# Mutational analysis of a minibinder against an FH2 domain-containing protein

## The starting design

The starting design is a 64-residue helical minibinder directed at an FH2 domain-containing protein from Neoptera. The target sequence may represent only one domain of that protein.

Target sequence: MLVVAFLKDILQYLNALNTELQENGKLVCDLIQSVSAFRRELDIFEKDIAQQAFIHFSTILEYNENKEYSEEDTAMFVKLLGDLRNEFASKFQDFAQVRKLSSFSRMDICGC

Starting binder sequence: DVDYYIRRIRRNIRNTVREYEAVEKAVEEAGEETPAAALSKARLTMIYKVYEFKLKLALKLKNL

This is the structural model for those sequences.
């Protein structure tokens, strides 16, 4: 049951990212920054959970009032975060291409 | 409840693809890609990739 709580917490962060990407007035550099910030959050989450710190996982904290986590569950969450981080990085590596495609778009306010 | 969530994500993906295709059709009719169209395509691509991640996680949740 902790894995369900863990996945719910991750999905909530992904929901927030999708909302952020859909905000009006965002430029390409703002979108890239939003994705980069989320990638950094995944790194932080992985390190926190490896030390059995669940401060960013409110659903897990609410579900497990004893705040005792097995090493098996912790290792599984670390592996899931690592896999997600790698897949996310791979799917967004094309942003260098998006930046090149928008190089003539220096009319863009943020000067990406 | 997971099945409802998966259906919503799949619907959002279809809508994102449809919107992307509409931008591409407008570019084709205009004969050139404006900076605004390029921004729209980049935004929709990023949104699509995030929905794809959400779908992958929701499917993992369903299989638990």
């Amino acid at each position: 049951m902790l894995v369900v709580a863990f996945l719910k917490d991750i999905l909530q962060y992904l929901n927030a990212l999708n909302t952020e990407l859909q905000e009006n007035g965002k430029l390409v550099c703002d979108l890239i920054q939003s994705v980069s910030a989320f990638r950094r959050e995944l790194d932080i989450f992985e390190k926190d959970i490896a030390q059995q710190a669940f401060i960013h996982f409110s659903t897990i904290l609410e579900y497990n009032e004893n705040k005792e986590y097995s090493e098996e569950d912790t290792a599984m969450f670390v592996k899931l975060l690592g896999d997600l981080r790698n897949e996310f990085a791979s799917k967004f590596q094309d942003f260098a291409q998006v930046r090149k495609l928008s190089s003539f778009s220096r009319m863009d306010i943020c000067g990406c | 409840d997971v099945d409802y969530y998966i259906r919503r994500i799949r619907r959002n993906i279809r809508n994102t693809v449809r919107e992307y295709e509409a931008v591409e059709k407008a570019v084709e009719e205009a004969g050139e890609e404006t900076p605004a169209a390029a921004l729209s395509k980049a935004r929709l691509t990023m949104i699509y990739k995030v929905y794809e991640f959400k779908l992958k996680l929701a499917l993992k949740l369903k299989n638990l």

The binder's second helix lies along a largely helical, hydrophobic face of the target. Binder Met46, Val50, Phe53, Leu57 and Leu61 follow a strip running from target Phe95 and Phe92, past Leu17 and Leu84, to Leu7. Alongside it, binder Glu52 and Lys56 form salt bridges with target Lys91 and Glu87. The first helix touches the target through Tyr5.

All structures and outcomes here come from computation, and no affinity has been measured. Each step mutates the running best and is compared with it.

## p.Lys54Gln

The p.Lys54Gln mutation is predicted to stabilize the complex and becomes the running best. Like lysine, this second-helix glutamine rests against target Leu11 and Leu14 and hydrogen-bonds to Asn15. A neutral amide may be cheaper to bury beside leucines than a charge. Binder Val2 and Tyr5 also gain contact with target Leu7, although Tyr5 loses its hydrogen bond to Asn15.

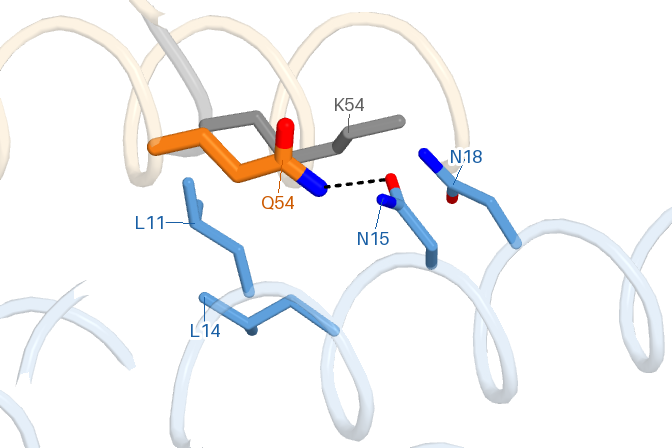
The p.Lys54Gln site, with the old side chain in gray, the new one in orange and target Leu11, Leu14, Asn15 and Asn18 in blue. Each close-up shows one of several predicted models, with close polar atoms joined by dashes; a bond that most other predictions lack is treated as absent in the text.

## p.Glu52Met

Predicted affinity is essentially unchanged by p.Glu52Met, so the running best stands. The salt bridge to target Lys91 disappears, and methionine finds no lasting partner. The ion pair seems to contribute little, as is common where water competes for the charges.

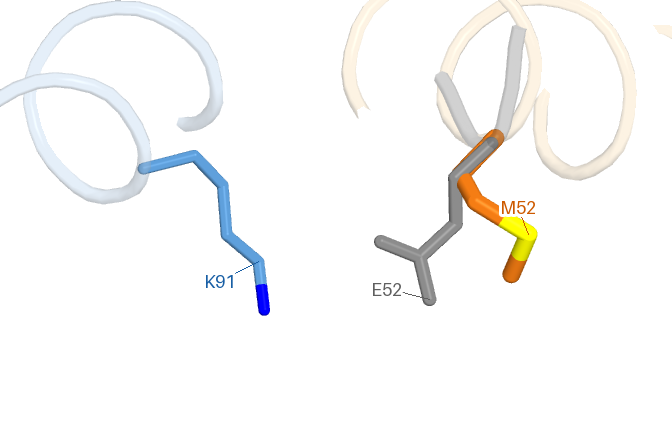
The p.Glu52Met site beside target Lys91.

## p.Val50Thr

With p.Val50Thr, predicted affinity decreases, and valine stays. In the middle of the second helix, valine contacts target Leu14, Asn18, Phe88 and Phe92. Threonine keeps only Asn18, to which it hydrogen-bonds. The residues are similar in shape, which suggests that the new bond cannot repay the lost hydrophobic contact.

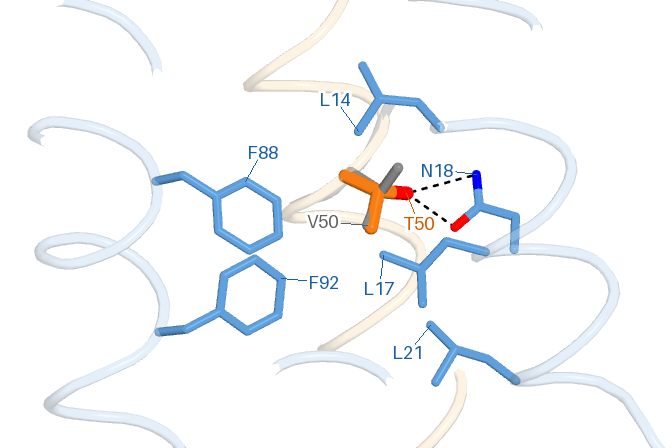
The p.Val50Thr site among target Leu14, Asn18, Phe88 and Phe92.

## p.Arg43Tyr

The p.Arg43Tyr mutation is predicted to destabilize the complex and is discarded. Arginine hydrogen-bonds to the target backbone at Leu21, Glu23 and Lys26, where a helix gives way to a loop. Tyrosine bonds instead to the backbone of Leu27 and Leu31, while binder Met46 and Lys49 lose contact with target Phe92. The rigid ring may shift this part of the binder.

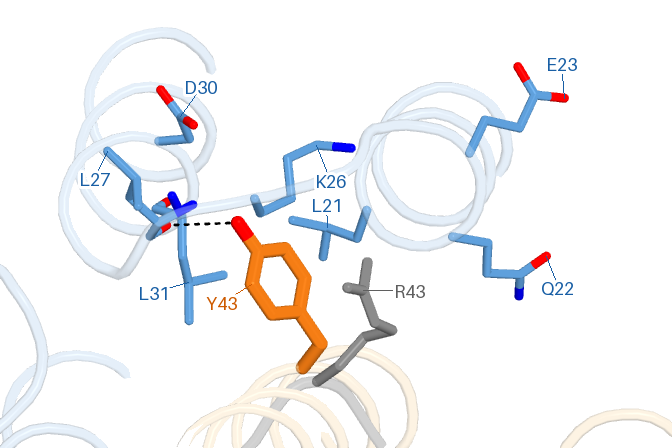
The p.Arg43Tyr site near target Leu21, Glu23, Lys26, Leu27 and Leu31.

## p.Ala58Leu

Predicted affinity decreases sharply with p.Ala58Leu, which is not kept. Alanine, late in the second helix, sits against target Leu7, whereas leucine reaches Leu11. Binder Val2 and Tyr5 lose Leu7, and Tyr5 also loses Lys8. The added bulk probably pushes the first helix away from these residues.

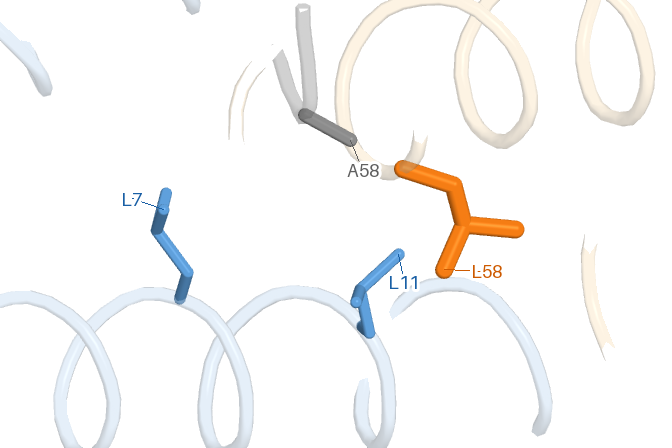
The p.Ala58Leu site with target Leu7 and Leu11.

## p.Pro35Trp

Introducing p.Pro35Trp is predicted to destabilize the complex, so proline remains. In the running best, this proline early in the second helix has no persistent target contact. Tryptophan reaches target Phe104, Arg106 and Met107, so the added contacts do not explain the decline. Proline may help to start the helix.

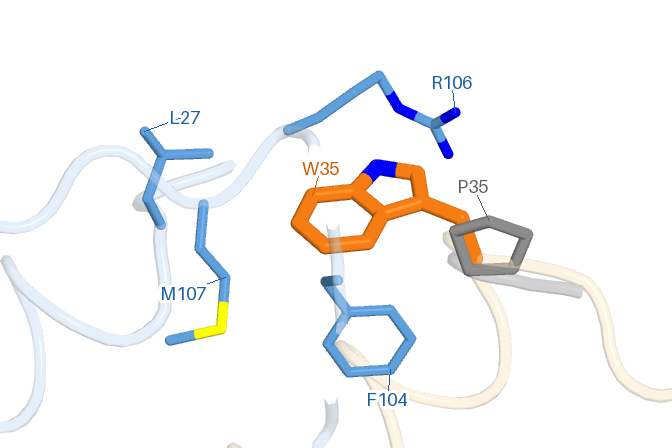
The p.Pro35Trp site with target Leu27, Phe104, Arg106 and Met107.

## p.Leu57Glu

The p.Leu57Glu mutation is predicted to destabilize the complex severely and is dropped. Leucine lies among target Leu7, Ile10 and Leu84. The glutamate variant cannot be placed reliably on the target, so its contacts are unknown. Burying a carboxylate among these hydrocarbon side chains would probably be costly.

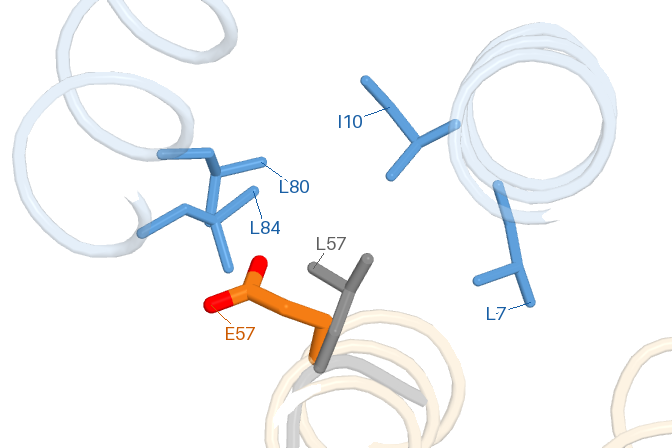
The p.Leu57Glu variant laid onto the earlier design's pose, with target Leu7, Ile10, Leu80 and Leu84.

## p.Ile9Glu

A large decrease in predicted affinity follows p.Ile9Glu, and isoleucine is retained. From the first helix, isoleucine touches target Leu11, while glutamate makes no lasting contact. Binder Val2 and Tyr5 again lose Leu7, and Tyr5 loses Lys8. A hydrophobic residue here appears to hold the first helix against the target.

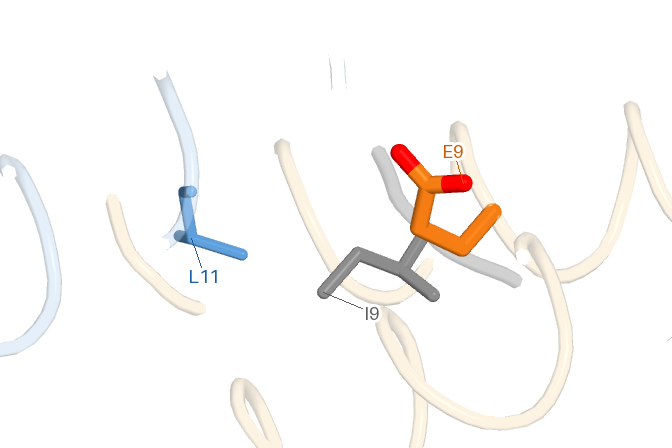
The p.Ile9Glu site beside target Leu11.

## p.Tyr51His

For p.Tyr51His, predicted affinity decreases, leaving the running best unchanged. Tyrosine only grazes target Asn15 and Asn18, and histidine only Asn18. Binder Tyr5 also loses contact with target Lys8. These small differences offer no clear explanation.

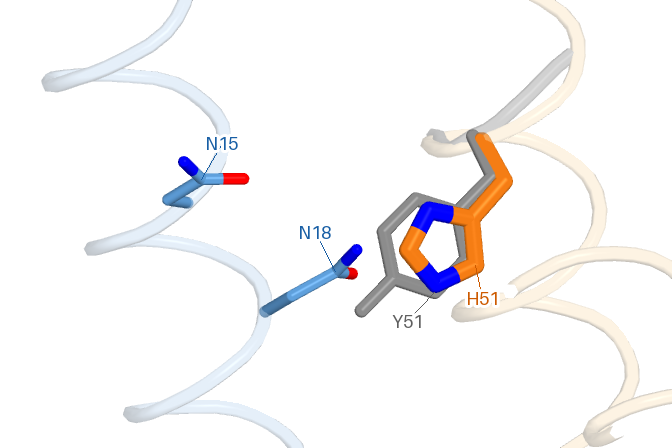
The p.Tyr51His site near target Asn15 and Asn18.

## p.Gln54Phe

The p.Gln54Phe mutation is predicted to destabilize the complex strongly, and glutamine stays. No dependable bound arrangement emerges for the variant. Phenylalanine might seem suited to target Leu11 and Leu14, but it cannot hydrogen-bond to Asn15 as both lysine and glutamine do. Its ring may also be too broad for the space.

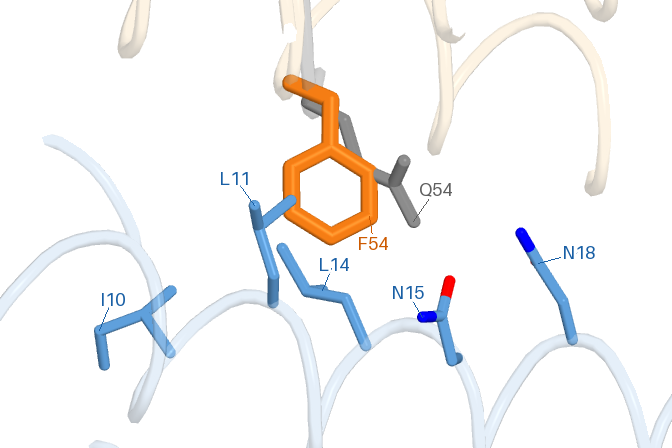
The p.Gln54Phe site with target Ile10, Leu11, Leu14, Asn15 and Asn18.

## p.Leu61Val

Predicted affinity increases with p.Leu61Val, which joins p.Lys54Gln in the running best. Near the end of the second helix, valine keeps leucine's contacts with target Val3 and Leu7 but gives up Leu80, which binder Leu57 now reaches. Binder Val2 gains target Val4, and the backbone of binder Ile47 hydrogen-bonds to target Asn18. Although other contacts are lost, the shorter side chain may let the helix settle more comfortably.

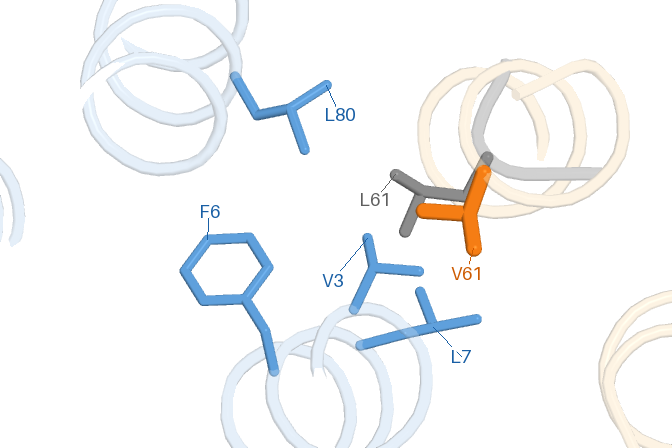
The p.Leu61Val site with target Val3, Phe6, Leu7 and Leu80.

## p.Ala58Arg

The p.Ala58Arg mutation is predicted to destabilize the complex markedly and is set aside. Like leucine before it, arginine exchanges target Leu7 for Leu11. Binder Val2 loses target Val4 and Leu7, and Tyr5 loses Lys8. Since hydrophobic and charged replacements behave alike, size is the likely problem.

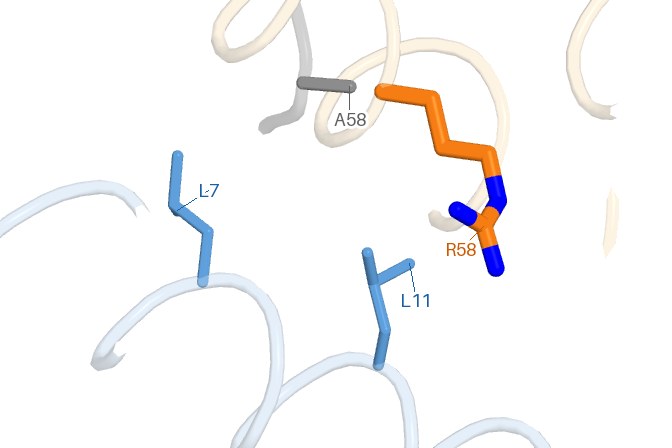
The p.Ala58Arg site with target Leu7 and Leu11.

## p.Phe53Ile

With p.Phe53Ile, predicted affinity increases, and the variant becomes the running best. Isoleucine retains phenylalanine's contacts with target Glu87, Phe88 and Lys91 but no longer reaches Leu84 or Phe92. Binder Val50 takes up Phe92, and binder Lys56 no longer lies close to the like charge of target Lys91. Removing the ring may give neighbouring side chains room to fit better.

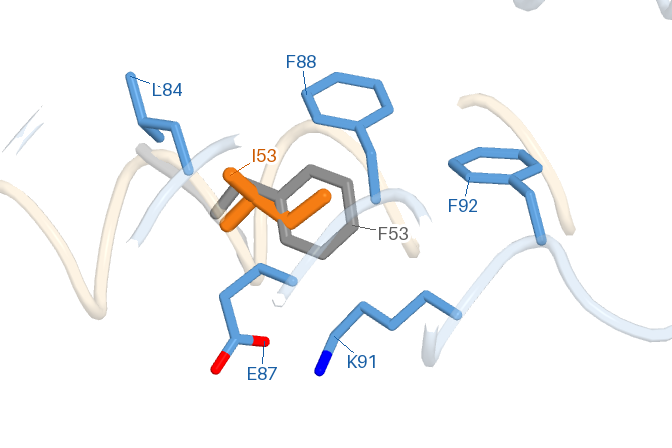
The p.Phe53Ile site among target Leu84, Glu87, Phe88, Lys91 and Phe92.

## p.Glu52Ala

The p.Glu52Ala mutation has no appreciable effect on predicted affinity and is not adopted. Glutamate now leans on target Lys91 as well as pairing with its charge, whereas alanine scarcely reaches it. As with methionine, the salt bridge appears dispensable.

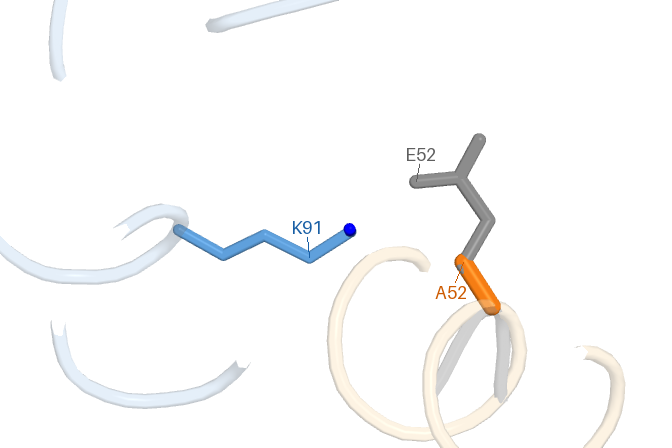
The p.Glu52Ala site beside target Lys91.

## p.Arg43Val

Predicted affinity holds steady with p.Arg43Val, and arginine is kept. In this background, arginine touches target Leu21 and hydrogen-bonds to its backbone. Valine instead contacts Gln22 and Leu31, while binder Leu39 loses target Leu27 and Val28. Backbone bonding thus seems optional, which points to bulk or shape as tyrosine's difficulty.

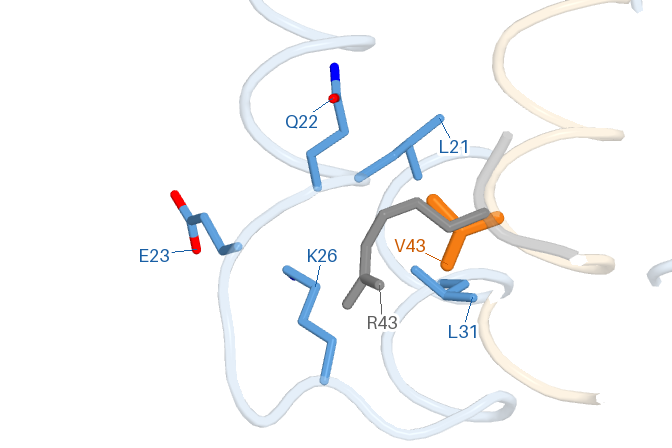
The p.Arg43Val site near target Leu21, Gln22 and Leu31.

## p.Arg43Gln

The p.Arg43Gln mutation leaves the predicted stability of the complex much as it was, and the running best stands. Glutamine preserves the hydrogen bond to the target backbone at Leu21, adds one at Glu23 and touches Leu31. Neither the added bond nor the lost charge seems to matter much.

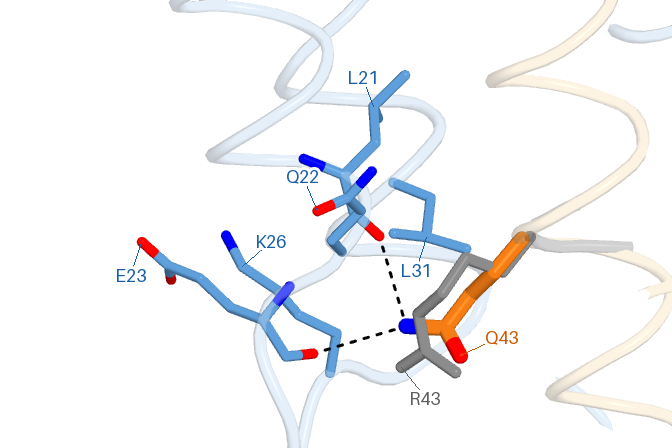
The p.Arg43Gln site near target Leu21, Glu23 and Leu31.

## p.Ile53Val

Little changes in predicted affinity with p.Ile53Val, so isoleucine remains. Valine keeps target Glu87, Phe88 and Lys91 and gains Leu84, which binder Leu57 loses. A smaller branched side chain apparently fills the site adequately.

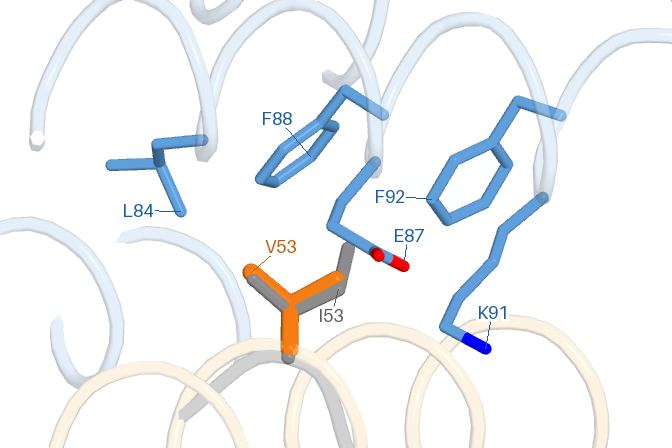
The p.Ile53Val site with target Leu84, Glu87, Phe88 and Lys91.

## p.Glu52Ser

The p.Glu52Ser mutation is predicted to be neutral and is not carried forward. Serine forfeits the salt bridge and only brushes target Lys91. Together with methionine and alanine, it suggests that this position tolerates varied size and polarity.

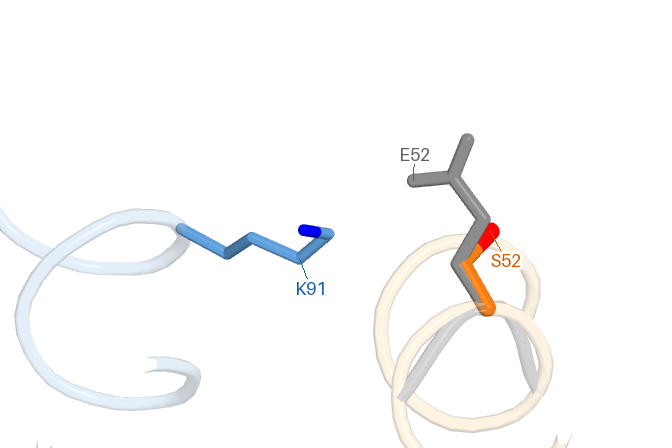
The p.Glu52Ser site beside target Lys91.

## p.Ile53Met

With p.Ile53Met, predicted affinity stays about level, and isoleucine is retained. Methionine adds target Leu84 to isoleucine's contacts, while binder Leu57 loses Leu84 and binder Val50 loses target Phe92. Branching therefore seems unnecessary, and the Val50 contact with Phe92 is unlikely to explain isoleucine's advantage over phenylalanine on its own.

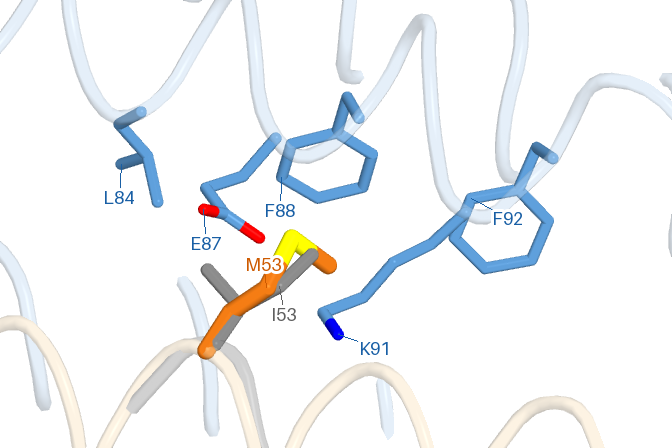
The p.Ile53Met site with target Leu84, Glu87, Phe88, Lys91 and Phe92.

## The final design and what the target favors

The best design overall is p.Phe53Ile/p.Lys54Gln/p.Leu61Val. Its interface is modelled with confidence, and its predicted affinity is much higher than that of the starting design.

Final binder sequence: DVDYYIRRIRRNIRNTVREYEAVEKAVEEAGEETPAAALSKARLTMIYKVYEIQLKLALKVKNL

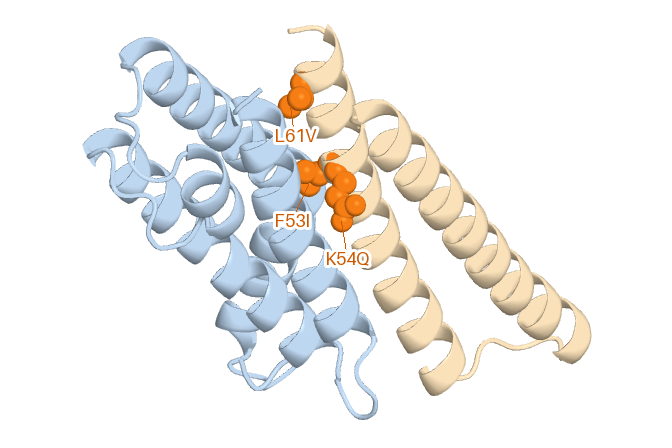
The final complex, with the target in pale blue, the binder in pale orange and the side chains that differ from the start as orange spheres.

The predictions favor a binder that covers the target's hydrophobic strip with moderately sized aliphatic side chains. Binder Val50 and Leu57 carry this core, facing target Leu14 and Phe92, and Leu7, Ile10 and Leu84, respectively. Binder Ile9 appears to secure the first helix at target Leu11. Isoleucine, valine or methionine suits binder position 53, and valine is preferred to leucine at 61. Position 54 favors glutamine, which can lie against leucines while hydrogen-bonding to target Asn15.

Binder position 52 is permissive, and 43 accepts arginine, glutamine or valine. The predictions argue against polar or charged replacements at 9, 50 and 57, large side chains in place of Ala58, and aromatic rings at 35, 43, 53 and 54. They also prefer tyrosine to histidine at 51. Across these steps, predicted affinity appears to depend more on how well a side chain fits than on how much of the target it reaches.